Redesigning a nanobody against a bacterial monooxygenase

The target is a bacterial monooxygenase: MSAEQGTYDWVGIVMAKSAEGDSVARVLGRREDVEVIEQPSFWEIKARDRLVIDFDDVSEELGFEVDGYAIQHEMSTHYGRLVATDDALMLFSDPLEAMEHLSR

The starting nanobody, numbered sequentially along its chain: QVQLQESGGGLEQAGDSLRLSCAASGLTDSRAWVGWFRQAPGKEREFVAYIKWRSGITYYTNSVKGRFTISRDNAKNTVYLQMNSLKPEDTAVYYCARNRRLPTGTSDSDDTYWGQGTQVTVSS

Folding the sequences together gives this model.
């Protein structure tokens, strides 16, 4: 166990190098607070505390409409609490914040 | 054409509250993010809070989370920033902004429409 237990943790996704995955990497990579790591066969995309993947932004980058299912199909794994809404995929390190966005 | 008009800035003491308003006209694309950046003296302009016009999804920079609340009024085409528990480090010119995409941390000049800014000053 590390000596410091802060409130900040990494969240992230691993995306295939597909049209969808490339577009997610480009969209999120424009943010200064997001780190995009290119590997030979995939993208790792990470941020501290939270990550938001807006479907409108990805759709505009792709040139056609996509939803959370289409994006998740190209995601091999993630770390953090993933919440899917009608408009975005969101990842949170804080489970209480994630619960605020769950539909019930 | 998008036009943004801020109001509500002023001089406050630490611990006080203030509400900023941004009247947004010409906002025809509901897929936009609308919200606030701020620029303190000698610092780069930084993201504060945005709301997705279509869905109402909000996003805050960490330094204001829990203290600031962004909201919108669709009927008035207006975005509000409720600033509670103000601190001297919140002193800045606050800019209303509209972006096609979730904004970047410090700037996003090519896709951003800016208001003229409103000064918020917080004394200790």
């Amino acid at each position: 166990m590390s000596a410091e237990q802060g409130t900040y943790d990494w969240v992230g996704i691993v995306m295939a190098k597909s049209a969808e995955g490339d577009s997610v990497a480009r969209v999120l990579g424009r943010r200064e607070d997001v780190e995009v790591i290119e590997q030979p066969s995939f993208w790792e995309i990470k941020a501290r505390d939270r990550l938001v993947i807006d479907f409108d932004d990805v759709s505009e980058e792709l040139g056609f409409e996509v939803d959370g299912y289409a994006i998740q199909h190209e995601m091999s794994t993630h770390y953090g609490r993933l919440v899917a809404t009608d408009d975005a995929l969101m990842l949170f390190s804080d489970p209480l914040e994630a619960m605020e966005h769950l539909s019930r | 054409q998008v036009q943004l008009q801020e109001s509500g800035g002023g001089l406050e003491q630490a611990g006080d509250s203030l509400r900023l308003s941004c009247a947004a006209s010409g906002l025809t694309d509901s897929r936009a993010w609308v919200g606030w950046f701020r620029q303190a003296p000698g610092k780069e302009r930084e993201f504060v809070a945005y709301i997705k016009w279509r869905s109402g999804i909000t996003y805050y920079t960490n330094s204001v989370k829990g203290r600031f609340t962004i909201s919108r009024d669709n009927a008035k085409n207006t975005v509000y920033l409720q600033m509670n528990s103000l601190k001297p480090e919140d002193t800045a010119v606050y800019y209303c902004a509209r972006n096609r995409r979730l904004p970047t941390g410090t700037s996003d000049s090519d896709d951003t429409y800016w208001g003229q800014g409103t000064q918020v000053t917080v004394s200790s």

Every structure and outcome here is a computer prediction, not a measurement.

Problem: The binder's Asp108 and Asp110, in the CDR3 loop, make no steady contact with the target. What does Asp108Gly + Asp110Pro do?

Solution: The variant is predicted to bind better and becomes the working design. Neither new residue engages the target, so contacts don't explain the gain. Shedding negative charge or reshaping the loop may help.

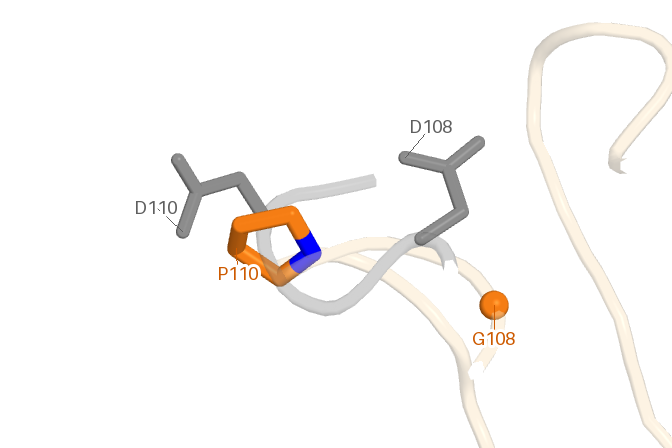
Asp108Gly + Asp110Pro, with no target residue near enough to draw; close-ups show old side chains in gray, new ones in orange and target residues in blue. These views use one predicted model apiece and draw its polar contacts as dashes; the discussion ignores those that don't recur across predictions.

Problem: The binder's Arg31, in CDR1, forms salt bridges with target Asp56 and Glu65, while its Thr104, in CDR3, rests on the target's own Arg31. How does Arg31Thr + Thr104Asp fare?

Solution: It is a far poorer predicted binder, with no reliable docked structure. Threonine cannot replace those salt bridges, a plausible cause, though either swap could be responsible.

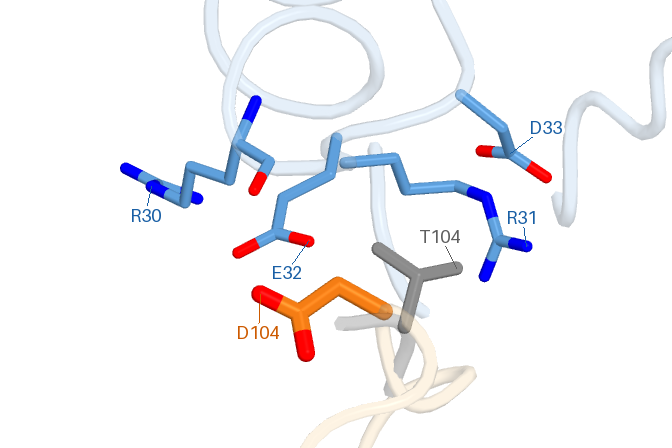
Thr104Asp beside target Arg30, Arg31, Glu32 and Asp33.

Problem: In CDR3, Arg101 lies near target Arg30, touches Asp57 and pairs with Glu60 and Glu61. Binder Leu102 meets target Arg31 and hydrogen-bonds through its backbone to Asp57. What about Arg101Gly + Leu102Tyr?

Solution: Predicted binding is much worse. The binder shifts, Gly101 only grazes target Asp57, and Tyr102 keeps just the contact with target Arg31. Losing the salt bridges and hydrogen bond may outweigh any relief from charge repulsion.

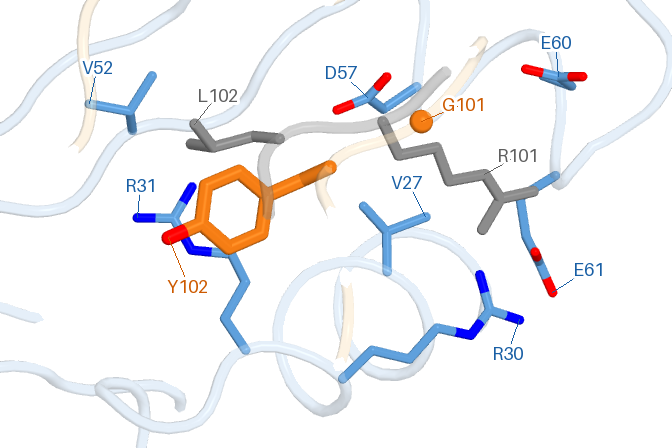
Arg101Gly + Leu102Tyr among target Arg30, Arg31, Asp57, Glu60 and Glu61.

Problem: In CDR2, Arg54 bridges to target Asp56 and Asp87, and Thr58 has no lasting contact. What follows from Arg54Ser + Thr58Leu?

Solution: The variant is predicted to bind far worse and cannot be placed with confidence. Removing a positive charge from between two aspartates is the likelier cause.

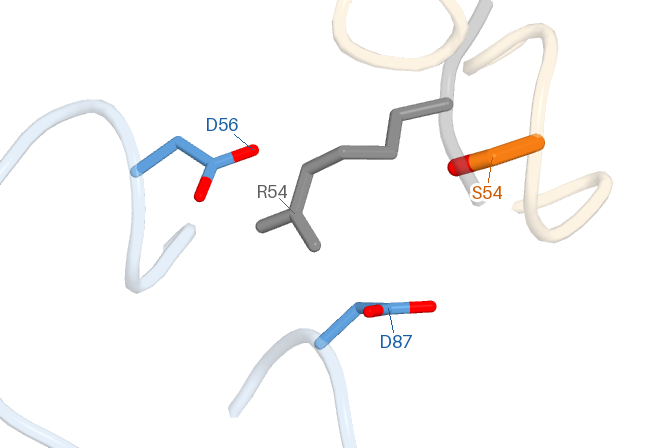
Arg54Ser with target Asp56 and Asp87.

Problem: Ser55, in CDR2, sits against target Asp87, and Thr106, in CDR3, brushes target Glu32. What is the effect of Ser55Ala + Thr106Asn?

Solution: This is a much poorer predicted binder, with an uncertain position on the target. A small hydroxyl group may suit the spot beside target Asp87, but the swaps cannot be separated.

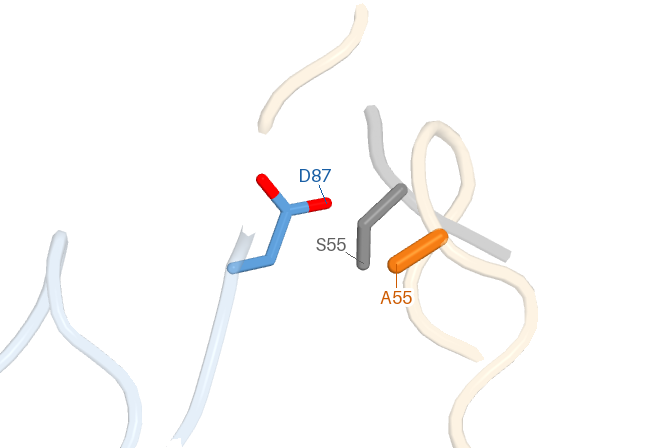
Ser55Ala next to target Asp87.

Problem: Lys52, in CDR2, pairs with target Asp54, Asp56 and Asp57, and Arg100, in CDR3, with target Glu60. How does Lys52Arg + Arg100Tyr do?

Solution: It is predicted to bind much worse, and no dependable complex emerges. Arginine's broader tip may fit the aspartate cluster less well than lysine's, though Tyr100 could also be at fault.

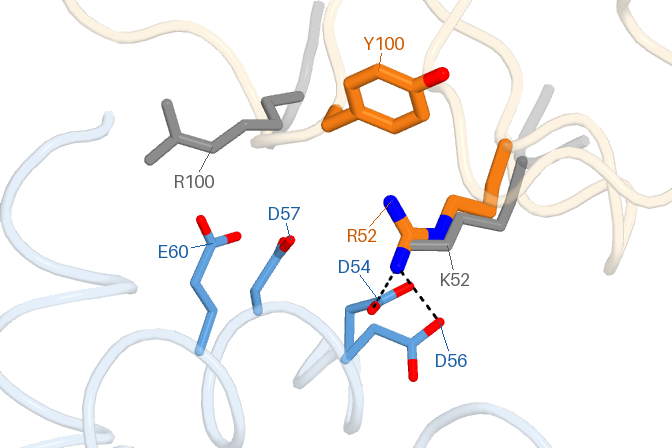
Lys52Arg + Arg100Tyr with target Asp54, Asp56, Asp57 and Glu60.

Problem: Binder Arg31 bridges to target Asp56 and Glu65. Tyr59, in CDR2, hydrogen-bonds to target Asp33 and leans on Val52. Where does Arg31Lys + Tyr59Phe lead?

Solution: The result is a poorer predicted binder. Lys31 keeps the salt bridge to target Glu65 but loses the one to Asp56. Phe59 still meets target Val52 but has no hydroxyl for Asp33. Either lost polar link could matter.

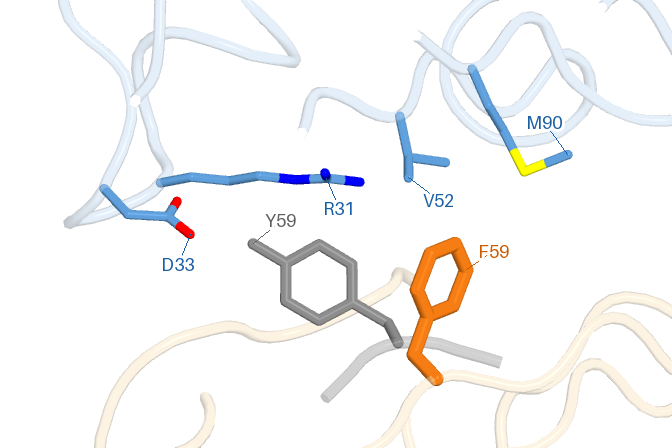
Tyr59Phe near target Arg31, Asp33, Val52 and Met90.

Problem: Binder Ser55 touches target Asp87, and binder Tyr59 touches target Asp33 and Val52. What happens with Ser55Lys + Tyr59Asp?

Solution: Predicted binding falls sharply, leaving no trustworthy arrangement. Lysine complements the nearby acids but may be too long, while aspartate gives up the ring that covers target Val52.

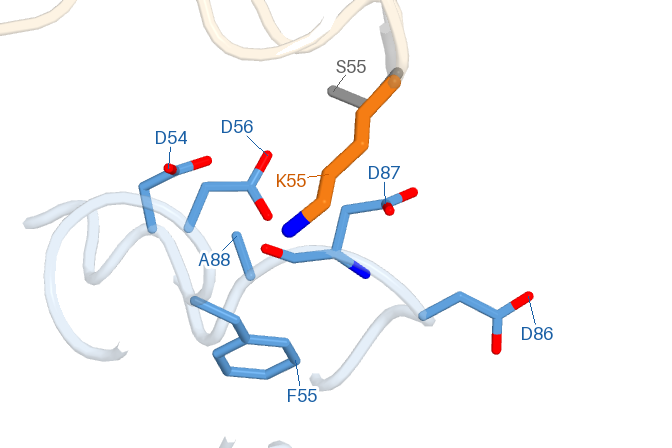
Ser55Lys laid onto the earlier design's pose, near target Asp54, Asp56 and Asp87.

Problem: Binder Thr104 lies against target Arg31, and Tyr59 still meets target Asp33 and Val52. What comes of Tyr59Asp + Thr104Lys?

Solution: The variant is predicted to bind far worse, again without a convincing complex. Both variants carrying Asp59 suffer, suggesting that this position needs its ring. Lys104 would also put a positive charge beside target Arg31.

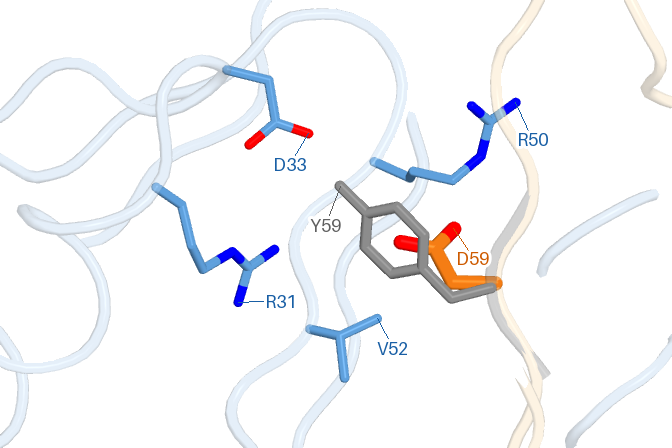
Tyr59Asp laid onto the earlier design's pose, near target Arg31, Asp33, Arg50 and Val52.

Problem: Ile57, in CDR2, rests against target Asp87, and binder Arg100 pairs with target Glu60. What does Ile57Tyr + Arg100Lys bring?

Solution: It gives a far poorer predicted binder whose placement is unclear. Lysine preserves the charge, so crowding by the larger tyrosine is a reasonable, unproven suspect.

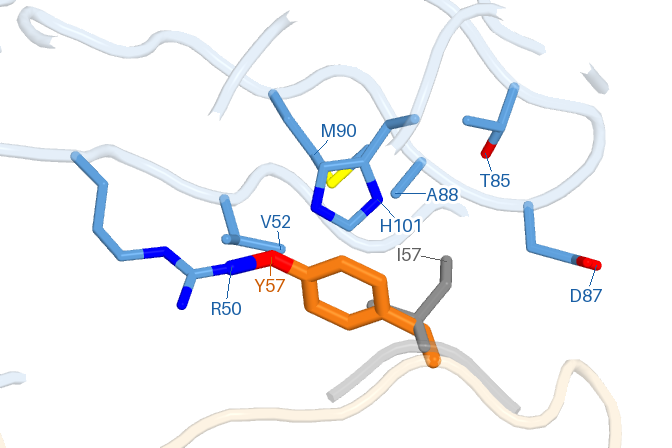
Ile57Tyr among target Val52, Asp87, Ala88 and Met90.

Problem: Trp33, in CDR1, lies on target Asp54, while Ser109, in CDR3, has no steady partner. How does Trp33Tyr + Ser109Asp compare?

Solution: It is a better predicted binder, and both swaps join the working design. Tyr33 touches and hydrogen-bonds to target Asp57, while Asp109 stays clear. The binder shifts, bringing Ile57 onto target Val52 and giving up the link from Tyr59 to target Asp33. Tyrosine's hydroxyl may suit this acidic patch, though its share of the gain is unknown.

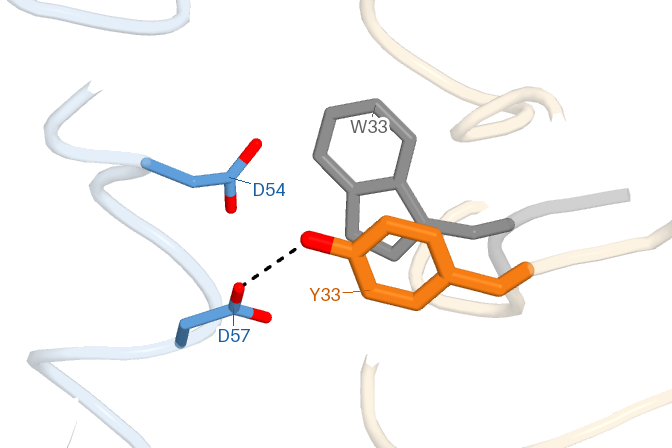
Trp33Tyr with target Asp54 and Asp57.

Problem: Binder Thr58 now makes a backbone hydrogen bond to target Arg50, and Arg100 keeps its salt bridge to target Glu60. What about Thr58Asp + Arg100Glu?

Solution: The variant is predicted to bind better and takes over as the working design. Asp58 keeps the hydrogen bond and brings a negative charge near target Arg50. Glu100 has no steady contact, but binder Leu102 gains contacts with target Val27 and Arg30, and Pro103 with target Arg31. These may more than repay the lost salt bridge.

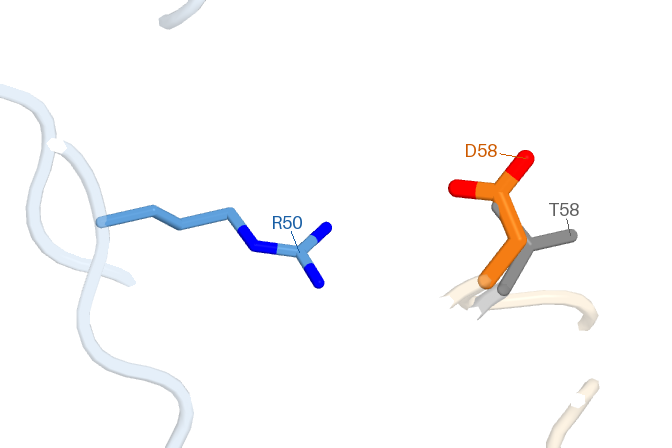
Thr58Asp beside target Arg50.

Problem: Binder Glu100 has no regular partner, and Pro103, in CDR3, makes a backbone hydrogen bond to target Arg31. What does Glu100Arg + Pro103Glu do?

Solution: Predicted binding is about the same, so the working design stands. Arg100 regains target Glu60 and Glu103 pairs with target Arg30, but Leu102 loses its hold on target Val27 and Arg30. The gains and losses may cancel.

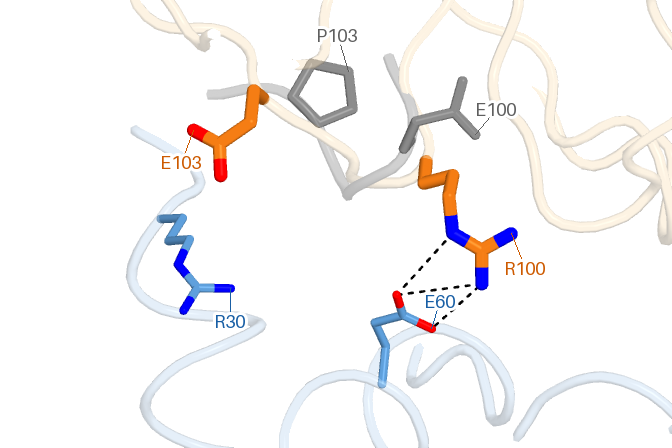
Glu100Arg + Pro103Glu with target Arg30 and Glu60.

Problem: Binder Arg54 pairs with target Asp56, while Glu100 is unengaged. How does Arg54Ser + Glu100Arg fare?

Solution: It is predicted to bind far worse. Arg100 bridges to target Glu60, but Ser54 merely skims target Asp87, and Lys52 stops nestling against target Asp56. This second large drop with Ser54 suggests that the arginine is an anchor.

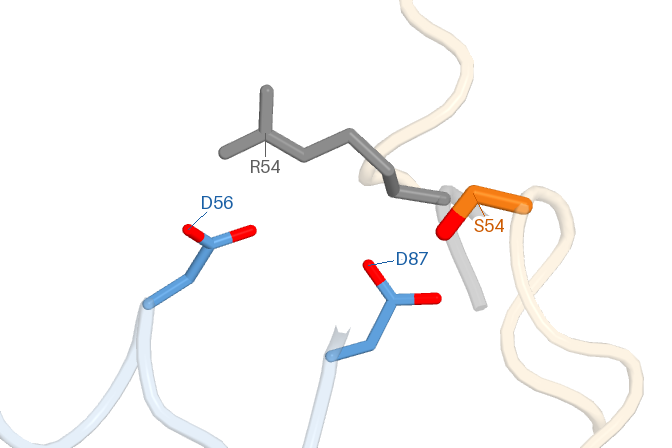
Arg54Ser near target Asp56 and Asp87.

Problem: Neither Val34, in CDR1, nor binder Glu100 consistently touches the target. What follows from Val34Met + Glu100Arg?

Solution: This is a poorer predicted binder. Met34 makes no steady contact, Arg100 hardly reaches target Glu60, and Leu102 lets go of target Val27 and Arg30. That loss accompanies all three returns to Arg100, hinting that position 100 influences how the loop sits.

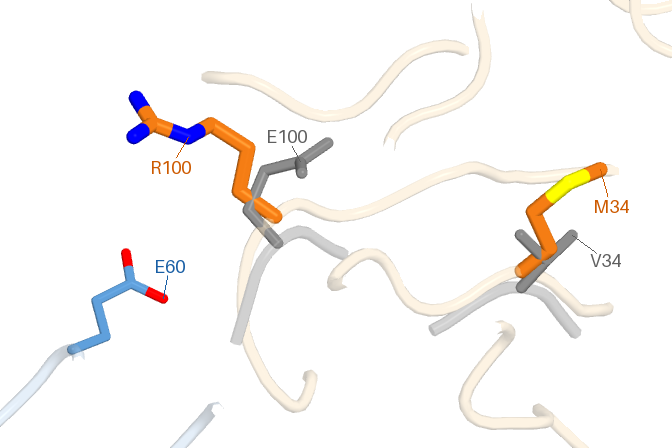
Val34Met + Glu100Arg with target Glu60.

Problem: Asn99, in CDR3, has no steady contact, and Pro103 hydrogen-bonds through its backbone to target Arg31. What is the effect of Asn99Ser + Pro103Glu?

Solution: The variant is predicted to bind better and becomes the working design. Ser99 stays off the target, while Glu103 settles against the oppositely charged target Arg30. Binder Tyr59 gains contacts with target Arg31 and Val52, and framework Thr61 bonds to target Glu32, although Leu102 loses target Val27 and Arg30. Glu103 brought no net gain alongside Arg100, so any benefit probably depends on its neighbors.

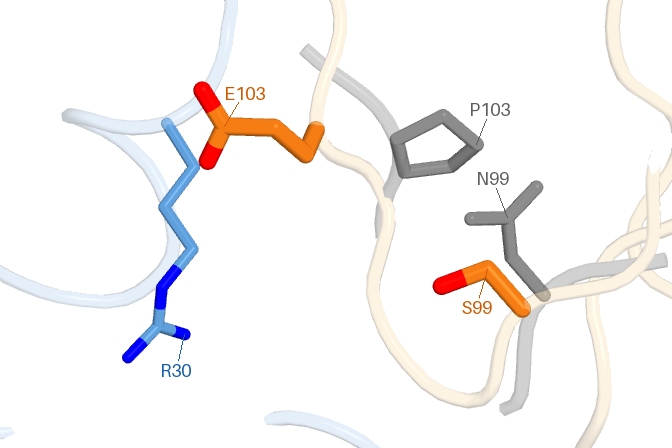
Asn99Ser + Pro103Glu beside target Arg30.

Problem: Binder Tyr33 touches and hydrogen-bonds to target Asp57, while Gly108 has no steady contact. What happens with Tyr33Trp + Gly108Asp?

Solution: Restoring these starting residues makes a far poorer predicted binder. Trp33 lies on target Asp54 and still bonds to Asp57, and Asp108 remains unengaged, so the contacts leave the drop unexplained.

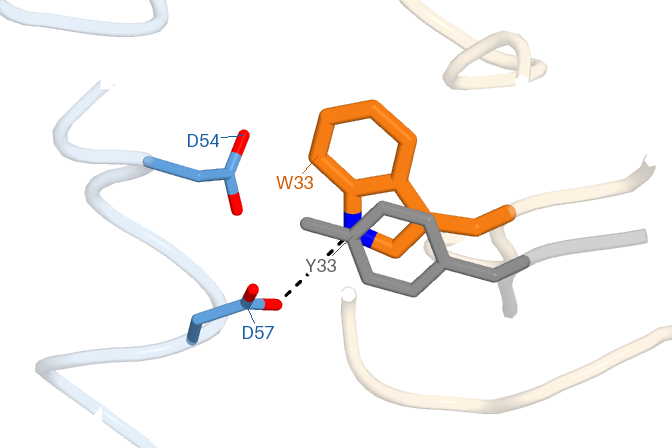
Tyr33Trp with target Asp54 and Asp57.

Problem: Binder Glu103 rests on target Arg30, and nearby Gly105 lightly touches target Arg30 and Glu32. Where does Glu103Arg + Gly105Ser lead?

Solution: The variant is predicted to bind much worse. Neither new residue holds a contact, and Thr104 loses its hydrogen bonds to the backbone of target Arg30 and Glu32. Arg103 may be repelled by target Arg30, or the loop may need glycine's flexibility.

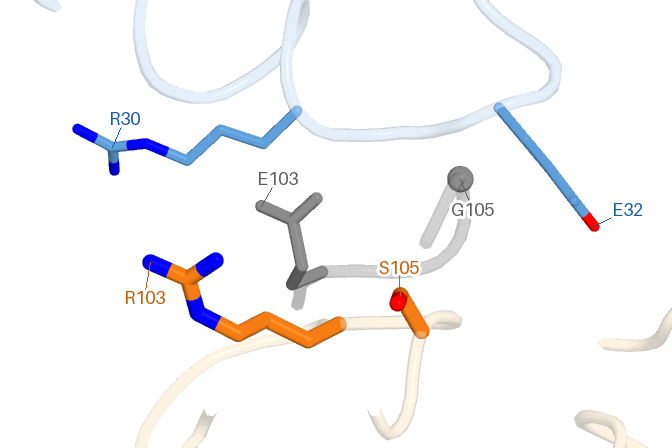
Glu103Arg + Gly105Ser near target Arg30 and Glu32.

The best design carries Trp33Tyr + Thr58Asp + Asn99Ser + Arg100Glu + Pro103Glu + Asp108Gly + Ser109Asp + Asp110Pro. It is predicted to bind far better than the start, with a confidently modelled interface.

Its sequence is: QVQLQESGGGLEQAGDSLRLSCAASGLTDSRAYVGWFRQAPGKEREFVAYIKWRSGIDYYTNSVKGRFTISRDNAKNTVYLQMNSLKPEDTAVYYCARSERLETGTSGDPDTYWGQGTQVTVSS

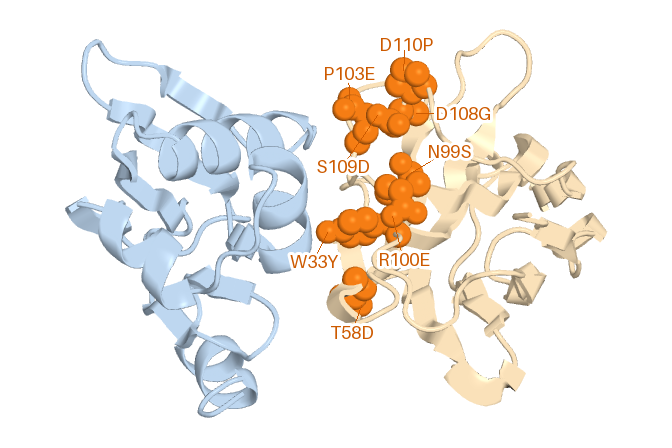
The final complex, with the target in pale blue, the binder in pale orange and side chains that differ from the start as orange spheres.

Because the swaps come in pairs, individual preferences remain inferences. The predictions favor positive side chains on the target's acidic patch of Asp54, Asp56, Asp57 and Glu65, supplied by binder Arg31, Lys52 and Arg54. Binder Tyr33 adds a hydrogen bond there, and small, polar Ser55 sits by target Asp87. Binder Ile57 and Tyr59 provide a branched nonpolar side chain and a ring against target Val52.

The target's arginines appear to prefer acidic partners: binder Asp58 ends up in a salt bridge with target Arg50, and Glu103 lies on target Arg30. Binder Thr104, followed by flexible Gly105, bonds to the neighboring target backbone. The predictions argue against stripping charge from binder positions 31 and 54, adding bulk at 55 or 57, removing the ring at 59, and placing positive charge at 103.